The target is a (2Fe-2S) ferredoxin domain-containing protein from Myxococcota.

Target sequence: MNTPNRSPTHRDLDPARLPGLGLELEELAEDGPVTPARVIALAEEQGKPVSHYYAAVALATDLELPTAPVTAVVCAGKCQSWGALECLDAAAAAFERHGGFAIGVRSCLDRCADAPVVELRTPDGTAVLTRTSGAAVTEALATAVGVAP

Starting nanobody, numbered sequentially along the chain: QVQLQESGGGLVQAGGSLTLSCAVSGLTFSDYDIGWFRQAPGKEREFVAAISADGNIEYYTDSVKGRFTISRDNAKNTVFLQMNSLKPEDTAVYYCAAVESRKYTVTPRPRRYDYWGQGTQVTVSS

The two are predicted to dock like this:
């Protein structure tokens, strides 16, 4: 039988960690807007995945994240086991490479049958990426900000 | 010969719904992104919505996001635009258009589209 094992990866987020991650984010927010650069720096300092912090924004805090003319909004709730963390880590990596956008999260975008879902908000409109991937998010962000992926 | 044929336009009261269809022939439908554009009298043609060839990217202008839904059925070579909560400002001739897919993006720019339909009138009354 060659059916692949669908067990969670080592990057899956344990929900029990969410309150602690949320407290770290709320402490960060005391000093200003919670930008992607600041979330990335926090993740590096703490040795934790960037995507786990963004999931905690949606699931363990009431924080409002800053926006920009290009903003990627990832559904981070029920979609976690469907690749939302991969999309968040890809967005963080794209931010480190070229910036030019903001990262947002929502606990639900009402498209769970199409997970993973990412809304890419731009001055020209909003793209809704369905059944998406880190690779697709990487390419879409590069295009939206006008750079090579 | 490539042909795009819109249908489903008509007169509807504000708050109502319509579904537009775009039937496409003469090309390999699964290789093409399809966009909907509209033009009101005295105005430039404007982007409404588009869908990627594989159906995984939907793109909407902000004034229709949440009210309009684009979809495609590759077995029927047809793209649909479901228009809900219609407003008088949605009144226009609606055109579908096709452009070869670029895989991870869908363009809102009408000049990038190579093939166009004849248009269908949508009129939303107060």

All structures and effects described here are computer predictions, not measurements.

## Trial 1: Y59F

The binder's Y59, in CDR2, hydrogen bonds to target T122 and lies against G125, T126 and A127. With Y59F, predicted affinity rises over the starting design, making this the working design. F59 gives up the hydrogen bond, keeps the packing and adds target D124. The ring probably sits better against this turn without a hydroxyl to accommodate.

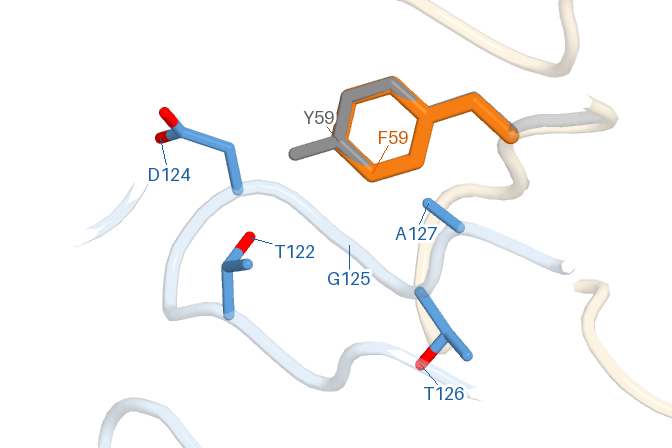
Y59F beside target T122 and D124 to A127, with the old side chain gray, the new one orange and target residues blue. Here and below, any dashes link polar atoms that lie close in one sampled model; only those that persist from model to model count as bonds in the text.

## Trial 2: E58I

The binder's E58, also in CDR2, forms a salt bridge with target R111 and pairs its backbone with target V128. What E58I does is sharply reduce predicted binding. The variant has no reliable pose. Isoleucine could still make the backbone bond, so the missing charge is the likelier problem.

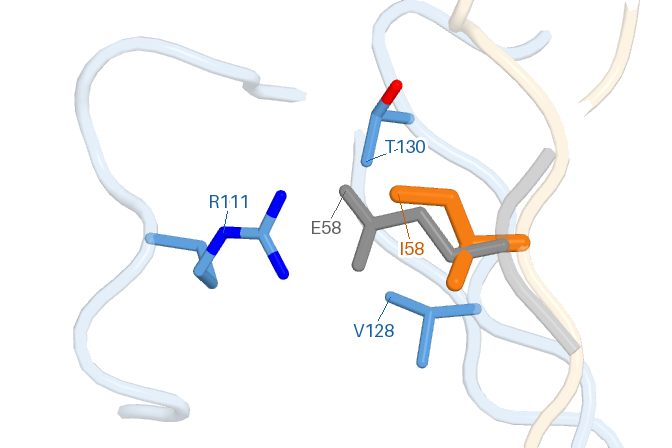
E58I overlaid on the earlier pose, with target R111, V128 and T130.

## Trial 3: P108R

P108, in the binder's CDR3, only grazes target D124. P108R comes out as strongly affinity-reducing in the prediction. No dependable complex emerges, even though arginine might have paired with that aspartate. Proline restricts the backbone, so its job may be to hold the loop in shape.

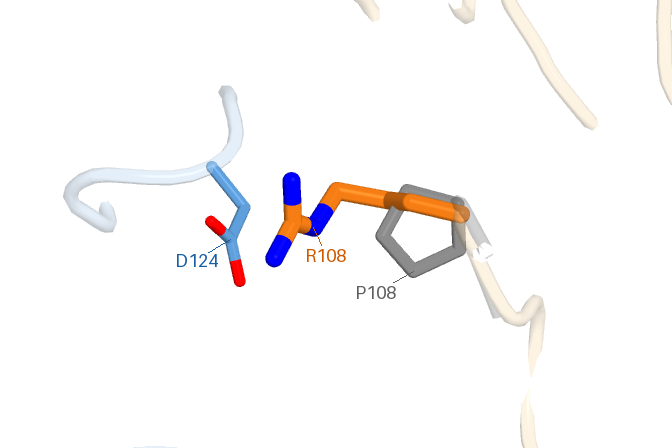
P108R overlaid on the earlier pose, with target D124.

## Trial 4: F59Y+R102G

The binder's F59 covers target D124 to A127, while R102 in CDR3 has no lasting target contact. Against the working design, the predicted outcome for F59Y+R102G is a large loss. The binder's placement becomes uncertain. Tyrosine undoes the first trial's gain and glycine may loosen CDR3, but their shares can't be separated.

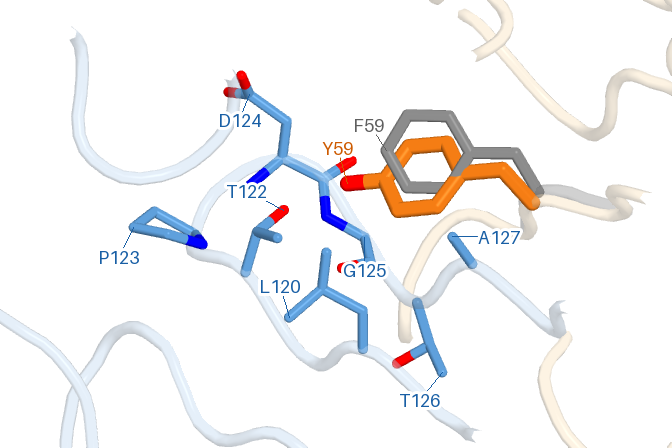
F59Y overlaid on the earlier pose, with target L120 and T122 to A127.

## Trial 5: N56D

The binder's N56, in CDR2, rests on target T130 and hydrogen bonds to it through the backbone. With N56D, predicted affinity falls far below that of the working design. No clear binding mode remains. Aspartate is nearly the same shape, so the new charge or the lost amide donor is the likely cause, despite target R131 being nearby.

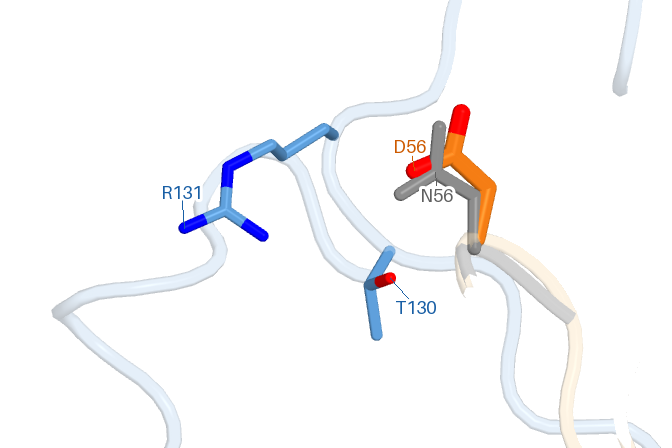
N56D overlaid on the earlier pose, with target T130 and R131.

## Trial 6: I57V+F59Y

The binder's I57, in CDR2, brushes target A127 and V128, and F59 lies on the D124 to A127 stretch. Together, I57V+F59Y greatly weaken predicted binding. There is no trustworthy pose to inspect. The restored hydroxyl may contribute, and a smaller residue at 57 could give CDR2 less support.

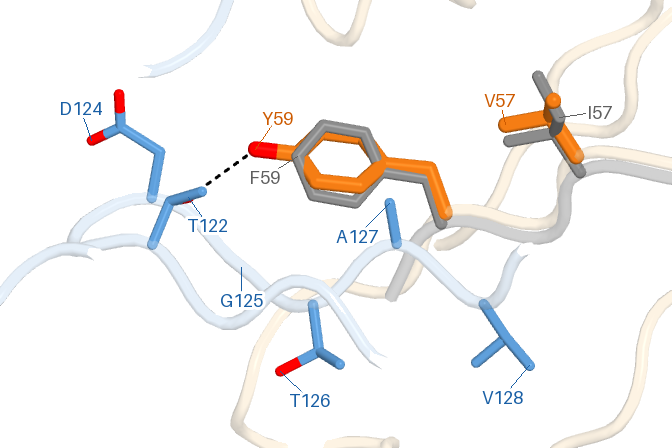
I57V+F59Y with target T122 and D124 to V128.

## Trial 7: E58W+F59N

The binder's E58 pairs with target R111 and V128, and F59 packs over the neighbouring turn. E58W+F59N is predicted to be strongly affinity-reducing. The variant finds no convincing position on the target. It removes both a charge partner and a flat packing surface, and either loss could be enough.

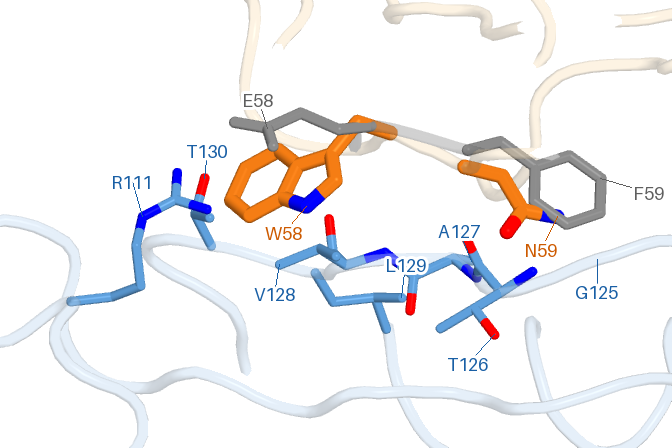
E58W+F59N overlaid on the earlier pose, with target R111 and G125 to T130.

## Trial 8: N56S+P108Y

The binder's N56 bonds to target T130, and P108 sits at the edge of target D124. For N56S+P108Y, the computed result is a heavy loss against the working design. The pose is unreliable. Serine offers less surface to T130 and tyrosine removes proline's constraint, but neither can be singled out.

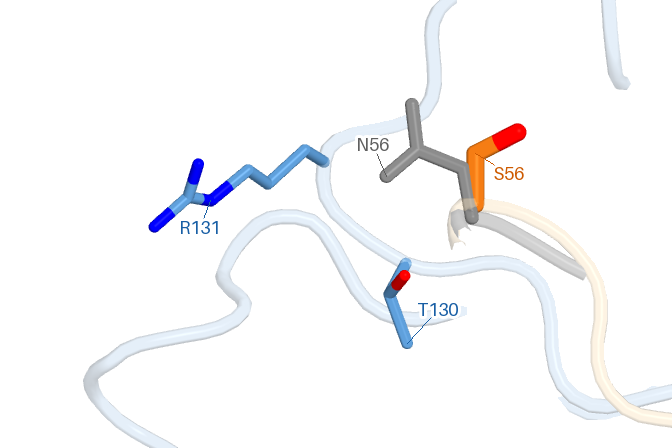
N56S with target T130 and R131.

## Trial 9: Y104F+P108E

The binder's Y104, in CDR3, leans on target A136 and E139, while P108 has just its light contact with target D124. Y104F+P108E leaves predicted affinity far below that of the working design. No well-defined complex forms. Losing the proline and putting an acid near D124 could both hurt, so this says little about F104 itself.

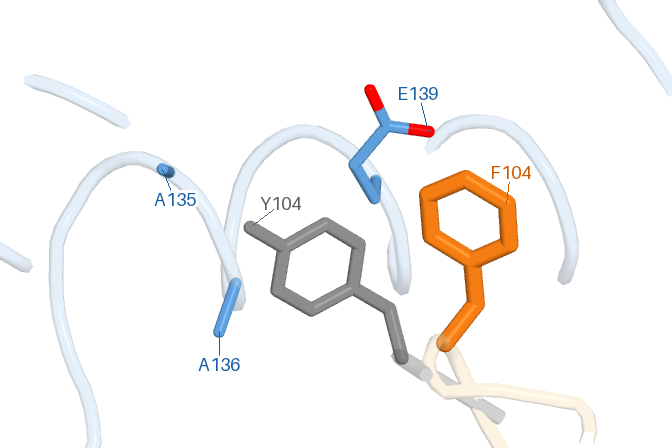
Y104F overlaid on the earlier pose, with target A135, A136 and E139.

## Trial 10: E58D

The binder's E58 reaches target R111 with its carboxylate while its backbone bonds to target V128. Shortening it with E58D cuts predicted binding severely. The variant has no credible pose despite keeping the charge. Taken with E58I, this suggests the position needs both an acid and glutamate's reach.

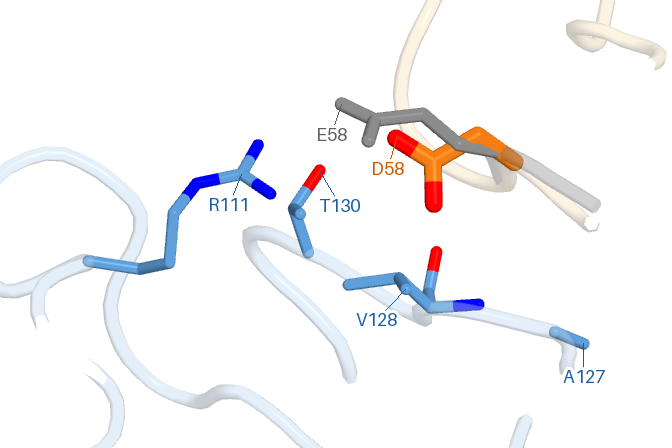
E58D overlaid on the earlier pose, with target R111, A127, V128 and T130.

## Trial 11: I57Y+P108K

Both binder residues touch the target only lightly, I57 at A127 and V128, and P108 at D124. The prediction classes I57Y+P108K as strongly affinity-reducing. The docking is unresolved. Tyrosine may crowd CDR2, but every replacement of P108 so far has accompanied a large loss, which fits a structural role for the proline.

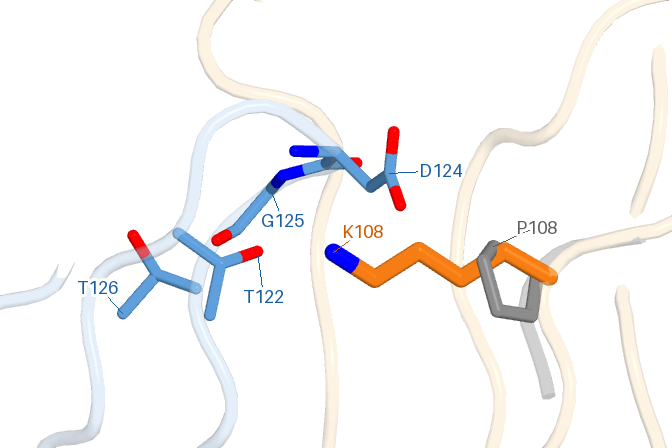
P108K overlaid on the earlier pose, with target T122, D124, G125 and T126.

## Trial 12: N56H+Y104R

The binder's N56 bonds to and packs on target T130, and Y104 rests against target A136 and E139. The predicted outcome for N56H+Y104R is a gain, and both changes join the working design. H56 keeps the backbone bonds to T130 and now packs against target R131, while R104 forms a salt bridge with E139. The ring contact, the charge pair or both could be responsible.

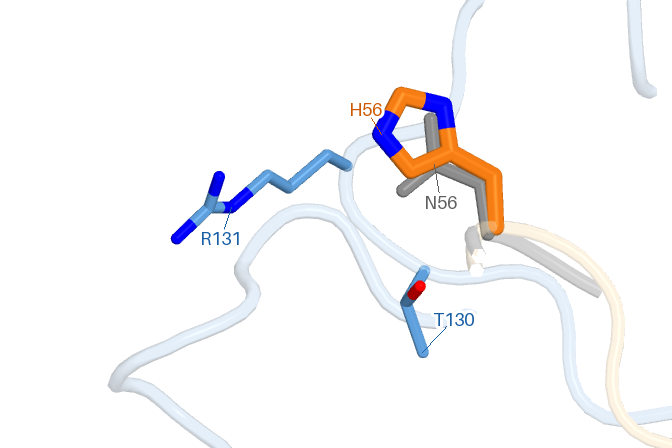
N56H with target T130 and R131.

## Trial 13: I57V+F59Y

This pair returns with H56 and R104 in place. The binder's I57 grazes target V128, and F59 covers target D124 to A127. With I57V+F59Y, predicted affinity drops far below that of the working design. V57 keeps the light contact, while Y59 regains the hydrogen bond to target T122 and loses D124. That reverses the first trial's trade and suggests the packing is worth more than the bond, though valine may add to the loss.

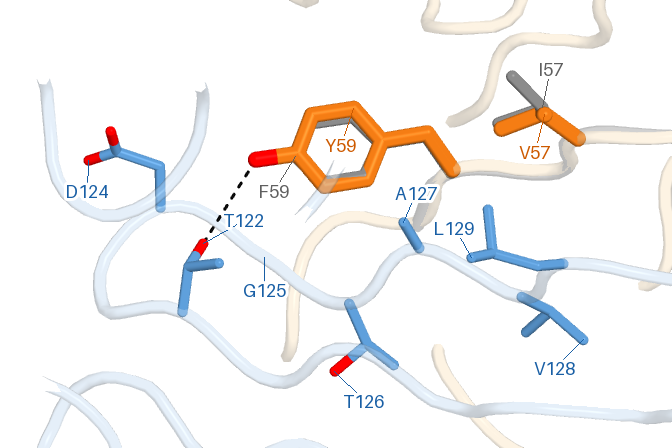
I57V+F59Y with target T122 and D124 to L129.

## Trial 14: P110I+R112D

Neither P110 nor R112, both in the binder's CDR3, makes a consistent target contact. What P110I+R112D does is boost predicted binding, so the working design takes both changes. I110 and D112 make no steady contact either, so the interface doesn't explain the gain. An indirect effect on loop shape or overall charge is possible.

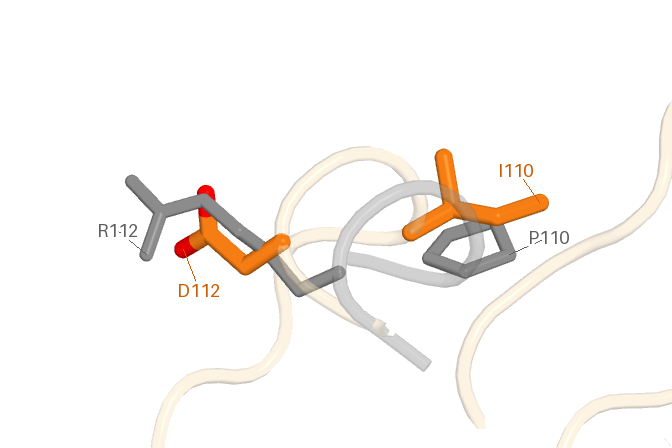
P110I+R112D, with no target residue close enough to be drawn.

## Trial 15: V106L+T107R

The binder's V106 and T107, again in CDR3, have no stable contact with the target. V106L+T107R is predicted to be affinity-enhancing, and the pair is carried forward. L106 packs against A140, T143 and A144 on the target's helix, and R107 just reaches target D124. Elsewhere, binder T105 loses its contact with T143, and binder H56 adds a hydrogen bond to the backbone of target T130. Leucine's longer reach onto a largely nonpolar patch is a plausible cause, though it isn't tested alone.

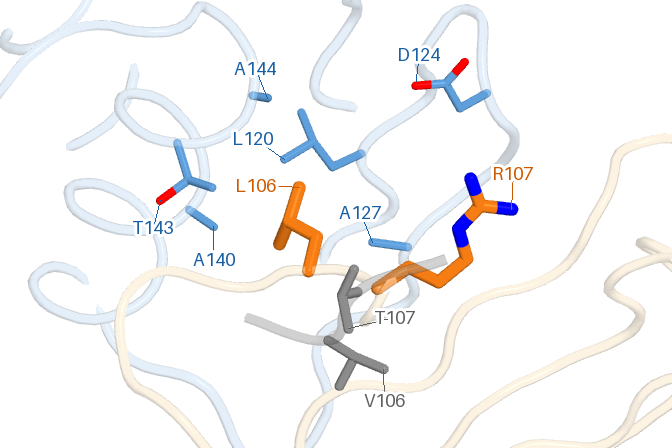
V106L+T107R with target L120, D124, A127, A140, T143 and A144.

## Trial 16: H56E+I57V

The binder's H56 hydrogen bonds to target T130 and packs on R131, while I57 skims target A127 to L129. H56E+I57V amounts to a large predicted loss against the working design. E56 keeps its own backbone bonds but loses the R131 packing and the added bond to T130's backbone, and V57 touches what I57 did. Together with N56D, this suggests acids suit position 56 poorly, although valine may share the blame.

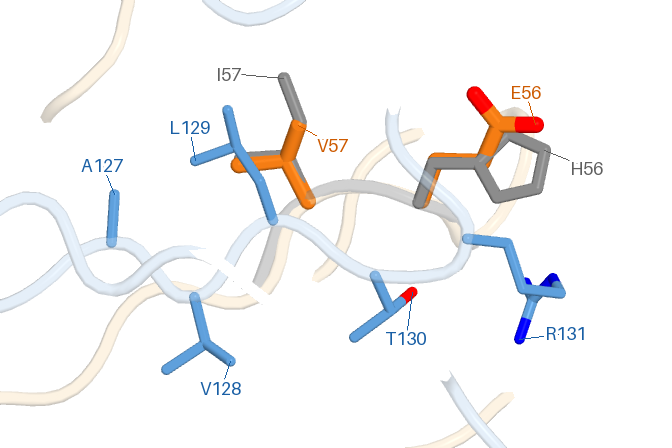
H56E+I57V with target A127 to R131.

## Trial 17: F59I

The binder's F59 spreads across target D124 to A127. With F59I, predicted affinity is far lower than in the working design. I59 reaches only A127. Binder R107 gains packing and a salt bridge with target D124, but that doesn't compensate. Hydrophobicity alone seems insufficient here, probably because a branched side chain can't cover the turn as a flat ring does.

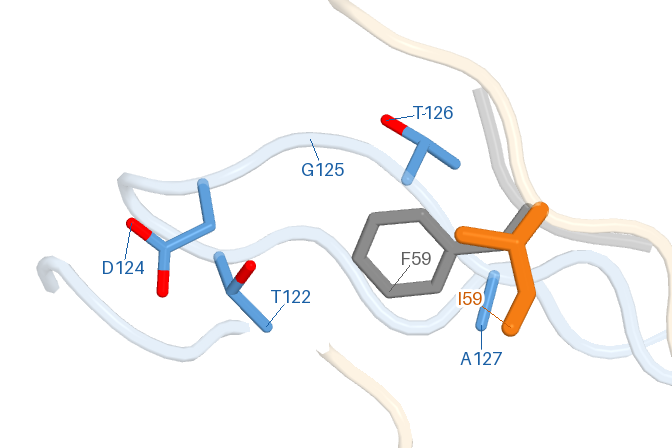
F59I with target T122 and D124 to A127.

## Trial 18: F59I+L106V

The binder's F59 lies on the target's turn, and L106 on target A140, T143 and A144. F59I+L106V reduces predicted binding by a wide margin. I59 again touches only A127, and V106 has no steady hold on the helix. Valine looks too short, but F59I is already very costly alone, so the price of L106V is unclear.

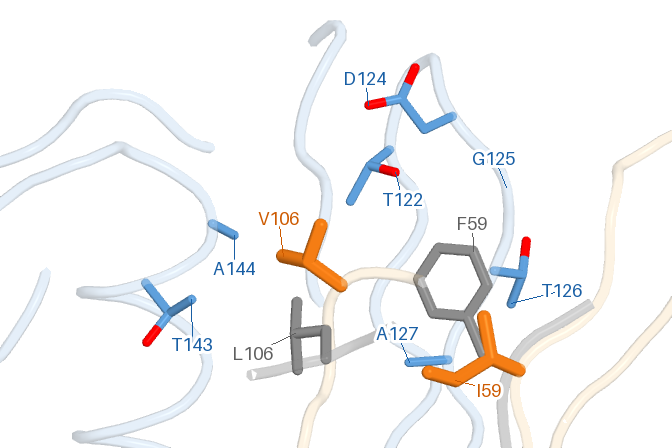
F59I+L106V with target T122, D124 to A127, T143 and A144.

## The best design and what the target wants

The best design comes from trial 15 and carries N56H+Y59F+Y104R+V106L+T107R+P110I+R112D. It is predicted to bind far better than the starting nanobody, and its modelled interface is a confident one.

Final sequence: QVQLQESGGGLVQAGGSLTLSCAVSGLTFSDYDIGWFRQAPGKEREFVAAISADGHIEFYTDSVKGRFTISRDNAKNTVFLQMNSLKPEDTAVYYCAAVESRKRTLRPRIRDYDYWGQGTQVTVSS

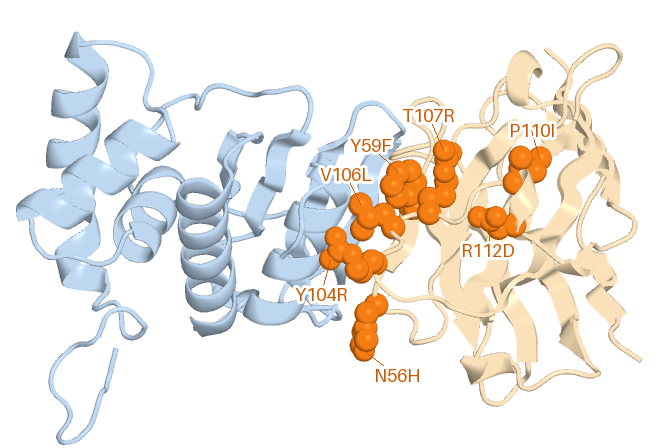
The whole final complex, with the target pale blue, the binder pale orange and the side chains that differ from the start as orange spheres.

The predictions favor a binder that runs along the target's T126 to T130 strand, with backbone hydrogen bonds from binder G55 and H56 to T130, E58 to V128, and Y60 to T126. In the framework, binder Y60 also packs on target V128 and K65 forms a salt bridge with target E119, though no trial changes either.

The best-supported side-chain preferences are glutamate at binder position 58, long enough to reach target R111, and phenylalanine at 59, lying over target D124 to A127. Histidine at 56 fits against target R131. In CDR3, the predictions favor leucine at 106 for the helix patch of target A140, T143 and A144, and arginine at 104. In the final model, binder R104 hydrogen bonds to the backbone of target V147 and packs on P149, so its earlier salt bridge with E139 may not be essential. H56, R104 and L106 each arrive in a pair of changes, as do R107, I110 and D112, so their individual value is less certain.

On the binder, the predictions argue against acids at 56, a shorter or uncharged residue at 58, tyrosine or isoleucine at 59, and replacing P108, which seems to matter despite hardly touching the target. Keeping I57 is the cautious choice, since every variant that alters it fares poorly, though always alongside another change.